# Designing a minibinder for a CENP-V/GFA domain

A tyrosine on a loop, just past the end of a strand, marks this site on a CENP-V/GFA domain-containing protein from Sordariomyceta. A 94-residue minibinder meets it with a helix and a strand, while its acidic tail reaches across the neighbouring surface.

Target: MSQTVRHGSCLCESIQFTVKGEPEKVLLCYCRDCSKNAGGPYQISAKFHATTVKIAKGEDLLRQFTIAKTNSGFEKHKIFCKACGCTLWTIPMSHAGEKYIVRTSLLDGGSVMRVL

Starting binder: DREEIEFLKELVEELLERYPDNPDDIELFVEEYPIDDERIRHILRHIAHVLKDAPDDGEVMVNFDDGALVIEKRDGGYTVYVGDDDDDFDDLID

Computed backbone of the complex, before any changes:
Amino acid sequence: MSQTVRHGSCLCESIQFTVKGEPEKVLLCYCRDCSKNAGGPYQISAKFHATTVKIAKGEDLLRQFTIAKTNSGFEKHKIFCKACGCTLWTIPMSHAGEKYIVRTSLLDGGSVMRVL
Amino acid sequence: DREEIEFLKELVEELLERYPDNPDDIELFVEEYPIDDERIRHILRHIAHVLKDAPDDGEVMVNFDDGALVIEKRDGGYTVYVGDDDDDFDDLID
Repeated sequence: MSQTVRHGSCLCESIQFTVKGEPEKVLLCYCRDCSKNAGGPYQISAKFHATTVKIAKGEDLLRQFTIAKTNSGFEKHKIFCKACGCTLWTIPMSHAGEKYIVRTSLLDGGSVMRVL
Repeated sequence: DREEIEFLKELVEELLERYPDNPDDIELFVEEYPIDDERIRHILRHIAHVLKDAPDDGEVMVNFDDGALVIEKRDGGYTVYVGDDDDDFDDLID
């Protein structure tokens, strides 16, 4: 059916991507690891099925950092831009790579939740 | 701590019970509700923003080092519970 398409990019905009449809889950996280990854007191991310995420530009700039020590016992792959260091999403292998945990701040129109 | 998460659960349940049909009023509620703790008010503001964007059959998870608050949005209603130490939780954090 008709679905919303959201556009996103990394900090340097060399990687551009789209997400189609709505996320399964939204995470607002205040834990220590997410604070380190966000560079602030919290991180917001959203869970999408891998097939809804499409790279439009800059796929050759994608790099991976693997988090091997997890409570689930499955690796997680943090996907980032090698040119600017910006993290785009994490791919947990507990779902066989079928789920992307996307940083919502990279999405146009949904990029940053405002604190009033 | 776990007691703070339970307090947040009660506040979120009250918020959703009071404004079940109009999530846009949630932001006004958070600012007008007599909350003494500015950290709690801050977290509620972000919950309100995320809830406005949450899909009809989706979840919002609010995570801390020692547990999580889970808000399930389903069929126009909400279920709120305290989550802890499950595999799906670990997948979502970095």

All structures and binding effects here are computed rather than measured, and they may be mistaken.

The tyrosine is target Y30. Each mutant changes the binder and is compared with the reference, meaning the best design so far, initially the starting binder.

## The paired strands

Problem: Do E59->R and V62->L affect binding? Both sit on binder strand 1. E59 forms a salt bridge with target K25 and a backbone hydrogen bond with V26, while V62 rests against target L28 and Y30.

Solution: They seem to: predicted binding weakens. L62 keeps the same partners, but R59 loses the glutamate's bonds and brings positive charge near K25. Repulsion is a likely cause, though neither change is tested alone.

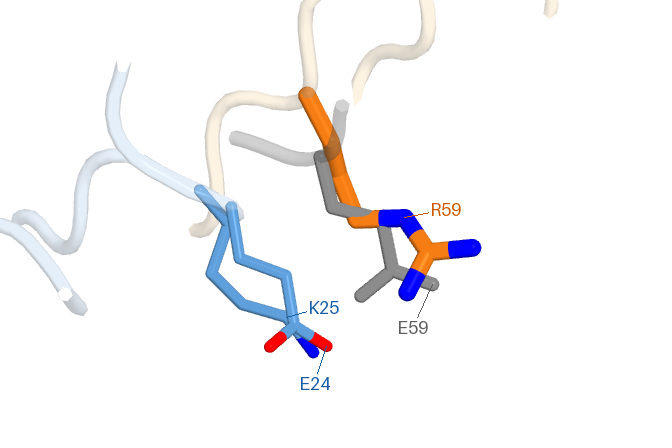
E59->R beside target E24 and K25, with the old side chain gray, the new one orange and target residues blue. Dashes in these pictures mark polar contacts in a single prediction; the text goes by what most predictions agree on, which may be fewer bonds.

Problem: Is the mutant with V60->I and D65->R an improvement? Strand residue V60 only grazes target V26. D65, in the following loop, touches target C31 and hydrogen-bonds to the backbone of R32.

Solution: No, it is a predicted regression. I60 remains peripheral, and R65 loses the hydrogen bond and hardly reaches C31. Arginine cannot accept a backbone hydrogen bond as aspartate can, which may contribute.

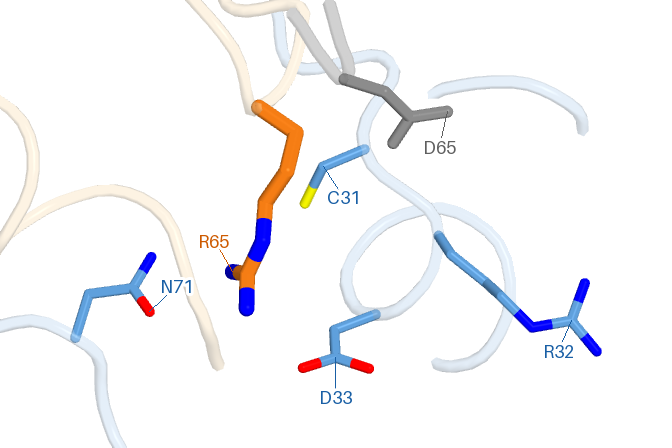
D65->R with target C31, R32, D33 and N71.

Problem: Would N63->A make the binder better? N63, on strand 1, pairs its backbone with target L28 and Y30 and lies against C29.

Solution: Probably not; modelled binding looks about the same, so N63 stays. Alanine preserves these contacts, suggesting that the asparagine's amide adds little to an interaction made mainly by backbone.

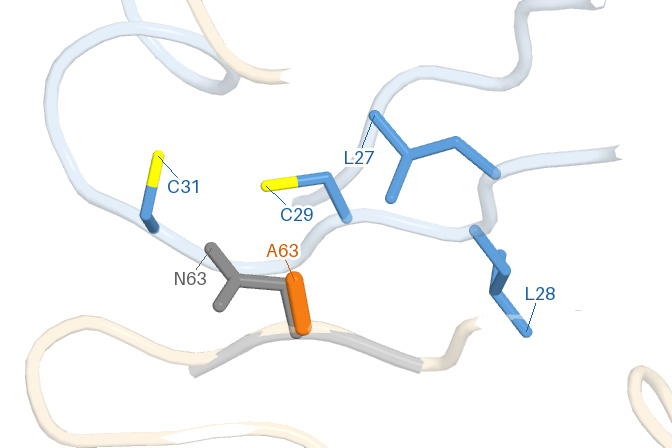
N63->A with target L27, L28, C29 and C31.

## The tail and the strand

Problem: If we introduce L92->G, should we expect improvement? In the binder's tail, L92 packs against target K47 and I101.

Solution: No, expect no meaningful difference, and the reference stands. The pose shifts, leaving G92 brushing target D33, I67, K69 and T70, while binder D87 gains hydrogen bonds to target S72, K76 and S94. The tail may compensate for the lost packing by rearranging.

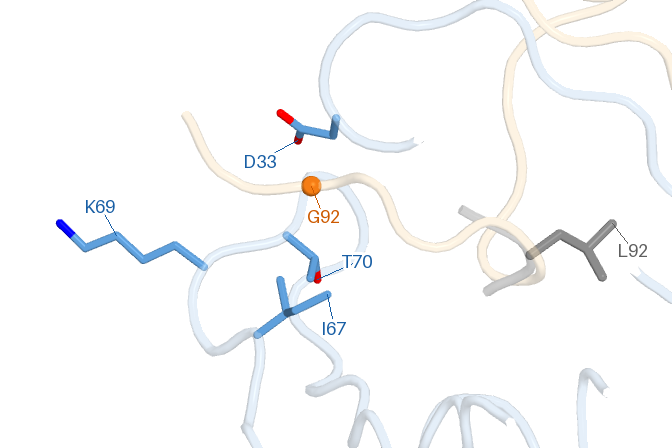
L92->G with target D33, I67, K69 and T70, the old binder laid onto the new pose.

Problem: Do N63->R and L92->V affect binding? N63 pairs with target L28 and Y30, and L92 contacts target K47 and I101.

Solution: They seem to: computed binding weakens. R63 maintains the pairing, while V92 trades its packing for a backbone hydrogen bond to target K76. Binder D90 loses its hold on target N71 and K76. A disturbed tail or the bulky arginine could be responsible.

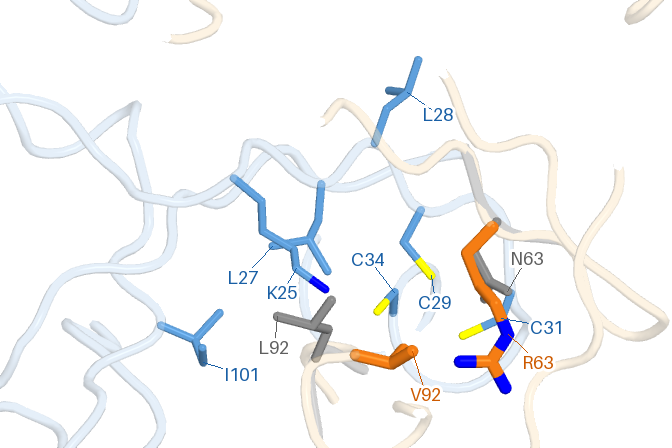
N63->R and L92->V with target residues including L27, C29, C31 and I101.

Problem: Does combining M61->L and D65->W give an improvement? Strand residue M61 pairs with target V26 and L28 and touches L27. D65 contacts target C31 and the R32 backbone.

Solution: No, the prediction is a regression. L61 keeps the methionine's contacts. W65 still touches C31 but has no oxygen in its side chain to bond with R32, a plausible cost that this pair cannot isolate.

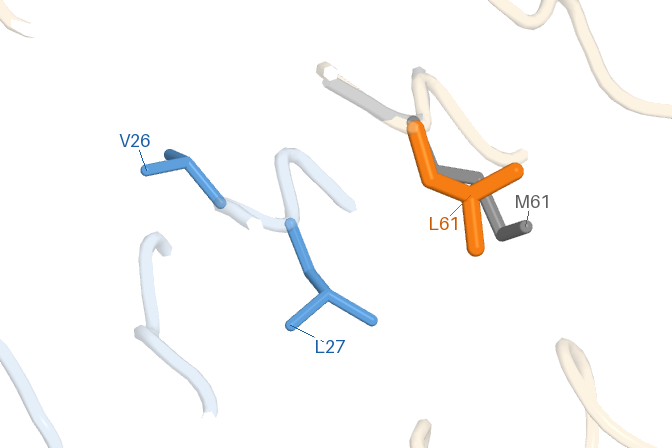
M61->L with target V26 and L27.

Problem: Would E59->D with V60->S make the binder better? E59 holds target K25 by charge and V26 by backbone, and V60 lightly touches V26.

Solution: Probably not; predicted binding looks far worse. No reliable pose emerges, so contacts cannot explain the result. Aspartate has a shorter reach than glutamate, and both new residues favor strands less than those they replace, so the binder's strand may be destabilized.

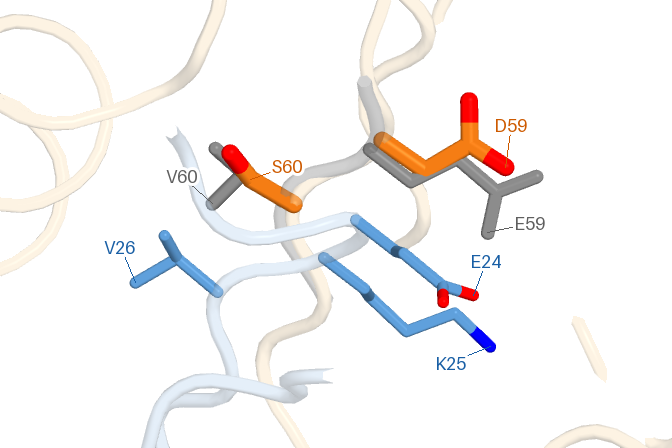
E59->D and V60->S with target E24, K25 and V26.

## Helix 3 and the tail

Problem: If we introduce V50->I, should we expect improvement? V50, on binder helix 3, packs against target V26.

Solution: No, expect much the same binding, so V50 stays. Isoleucine reaches target L28 as well as V26. This hydrophobic patch apparently has room for the extra carbon without rewarding it.

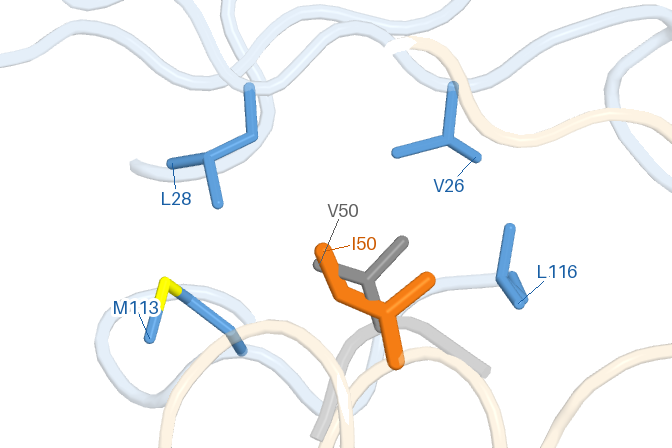
V50->I with target V26, L28, M113 and L116.

Problem: Does D91->N affect binding? Tail residue D91 touches target P92 and hydrogen-bonds to S94 and H95.

Solution: It seems to: predicted binding improves, and this mutant becomes the reference. The pose shifts. N91 lies against target D33 and hydrogen-bonds to K76, while binder D87 engages target S72, K76 and S94. A neutral amide probably sits beside acidic D33 more easily than a carboxylate would, allowing this arrangement.

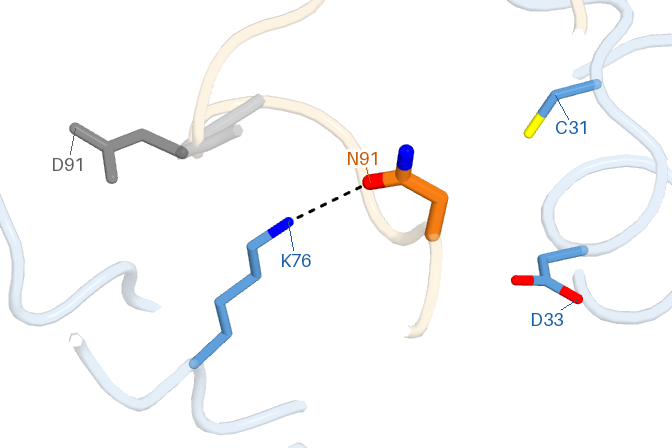
D91->N with target C31, D33 and K76, the old binder laid onto the new pose.

Problem: Is the V50->S mutant an improvement? In the new reference, V50 packs against target V26 and I44.

Solution: No, it is a computed regression. Serine scarcely touches V26 and loses I44. Since isoleucine is tolerated here, the patch seems to need a hydrophobic side chain of about valine's size or slightly more.

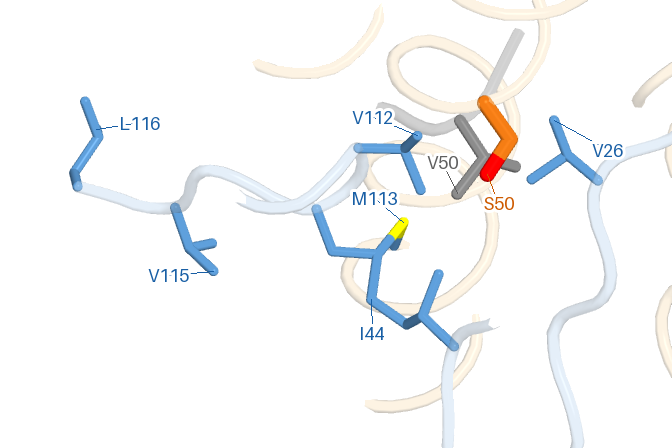
V50->S with target residues including V26, I44 and M113.

## Strand 1 and its flanking loops

Problem: Would N63->M make the binder better? N63 still pairs with target L28 and Y30 and touches C29.

Solution: Probably not; it looks worse in the prediction. Methionine keeps those contacts and adds target L27, but the pose shifts and binder D87 loses target S72 and K76. A long side chain here may displace the tail, which a small alanine need not do.

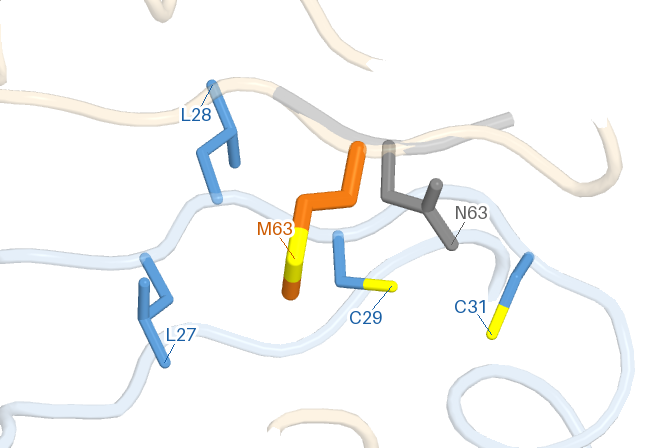
N63->M with target L27, L28, C29 and C31.

Problem: If we introduce N63->A with D65->E, should we expect improvement? N63 pairs with target L28 and Y30, and D65 contacts target C31 and the R32 backbone.

Solution: No, expect a decline. Both new residues keep these contacts, but the pose shifts and binder D86 loses a salt bridge to target K25. N63->A is neutral on the earlier reference, so suspicion falls on the longer glutamate. The R32 bond alone is evidently not enough, and aspartate's compact shape may also matter.

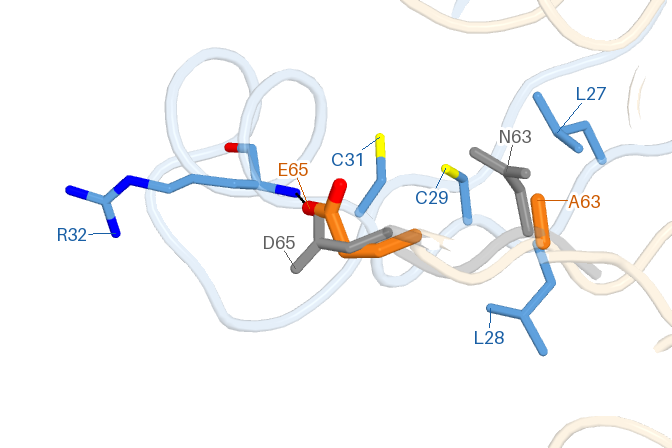
N63->A and D65->E with target residues including C29, C31 and R32.

Problem: Do P55->K and E59->T affect binding? P55, in the loop before strand 1, skims target P23. E59 has its salt bridge to target K25 and backbone bond to V26.

Solution: They seem to: modelled binding weakens. K55 finds no stable partner. T59 pairs with the backbone of target E24 and V26 and touches K25, but cannot form a salt bridge. That loss may matter, as may removing the loop's rigid proline.

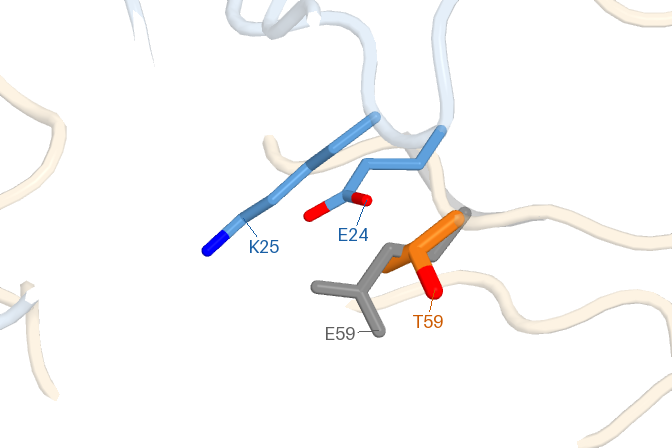
E59->T with target E24 and K25.

## Around the tyrosine and along the tail

Problem: Is the mutant with I43->V and H46->P an improvement? On helix 3, I43 rests against target Y30 and H46 against target Y42.

Solution: Yes, a predicted improvement, and both changes enter the reference. V43 keeps its packing on Y30 and adds a backbone hydrogen bond to it. P46 contacts target L28 as well as Y42. Proline often disrupts helices, but it lacks a backbone NH and so may free a nearby carbonyl to bond with Y30. Neither change can be credited separately.

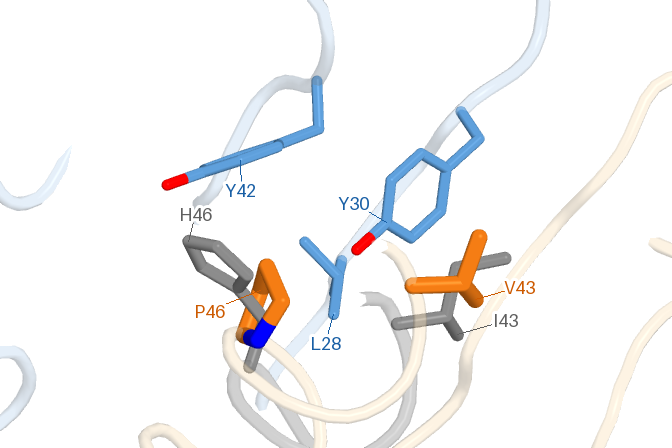
I43->V and H46->P with target L28, Y30 and Y42.

Problem: Would V62->I with N63->Q make the binder better? V62 packs against target L28 and Y30, and N63 pairs with their backbone and touches C29.

Solution: Probably not; computed binding looks worse. Both positions keep their partners, so local contacts offer no explanation, although binder N91 loses a hydrogen bond to target K76. As with methionine, extra length at 63 may unsettle the tail, but isoleucine could share the blame.

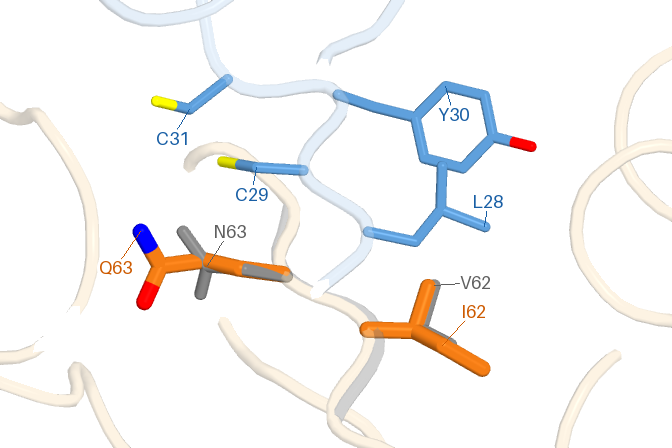
V62->I and N63->Q with target L28, C29, Y30 and C31.

Problem: If we introduce N91->D, should we expect improvement? N91 lies against target D33 and hydrogen-bonds to K76.

Solution: No, expect a decline. The pose shifts, and D91 moves to form salt bridges with target K25 and K47, also contacting H95 and I101. These bridges apparently fail to repay the lost arrangement, supporting the idea that a neutral residue lets the tail settle beside D33.

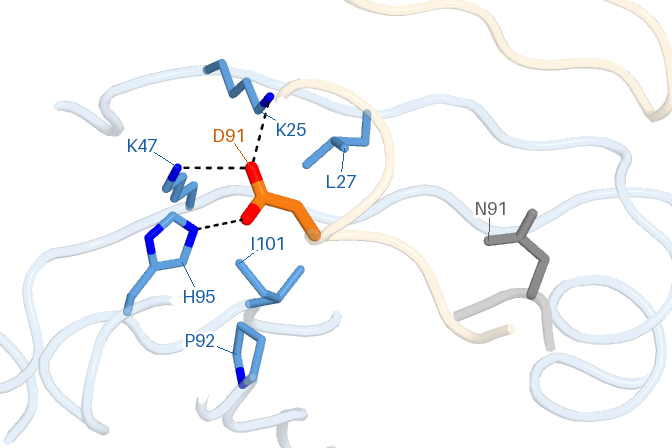
N91->D with target residues including K25, K47, H95 and I101, the old binder laid onto the new pose.

Problem: Do I93->A and D94->Q affect binding? At the tail's tip, I93 touches target K69 and D94 touches target N71.

Solution: They seem to: predicted binding improves, and both changes are kept. A93 forms a backbone hydrogen bond with K69 and packs against K69 and T70, while Q94 only brushes N71. The smaller alanine may let the backbones approach, though removing a negative charge could also help.

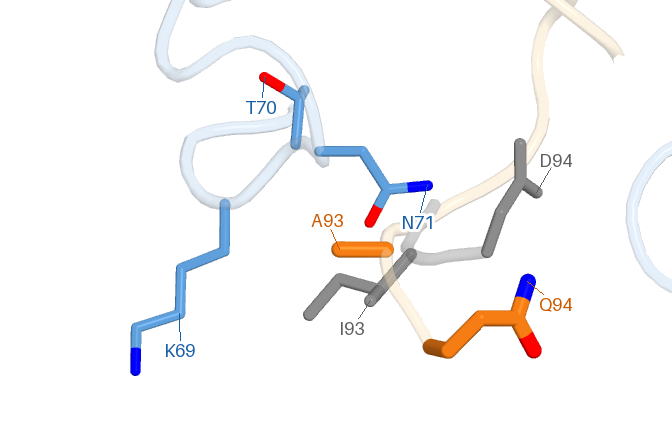
I93->A and D94->Q with target K69, T70 and N71.

## What this target wants

The best design overall carries I43->V, H46->P, D91->N, I93->A and D94->Q. It is predicted to bind far better than the starting binder, with a confidently modelled interface.

Final binder: DREEIEFLKELVEELLERYPDNPDDIELFVEEYPIDDERIRHVLRPIAHVLKDAPDDGEVMVNFDDGALVIEKRDGGYTVYVGDDDDDFDNLAQ

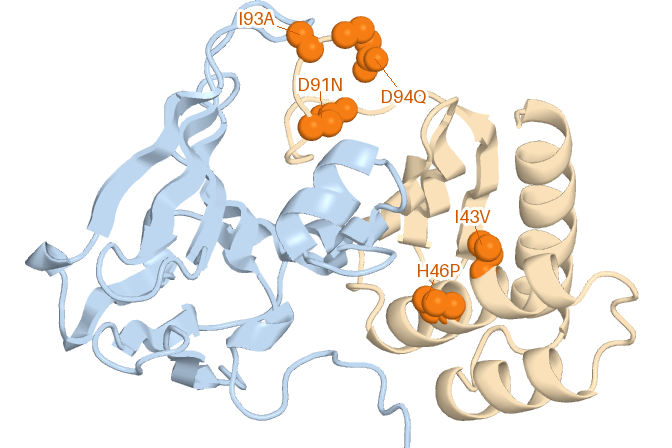
The final complex, with the target pale blue, the binder pale orange and side chains that differ from the start as orange spheres.

The predictions favor a binder strand whose residues 59, 61 and 63 pair with the target backbone from E24 to Y30. They favor glutamate at binder position 59 beside target K25, valine at 62, a small residue at 63 and aspartate at 65 beside the target's R32 backbone. Replacements at 59, 62 and 65 all come paired with other changes, so those preferences are less certain.

On the helix, they favor compact nonpolar side chains: V43 and P46 together against target L28, Y30 and Y42, and valine or isoleucine at 50 over target V26.

In the tail, binder D86, D88 and D90 meet the target's positive K25, K47 and R103, while D87 bonds to target S72 and S94. Beyond them, the predictions favor neutral asparagine at 91 beside target D33 and K76, then A93 with Q94 at the tip. They argue against positive charge at 59, serine at 50, long side chains at 63, aspartate at 91 and, most strongly, D59 combined with S60.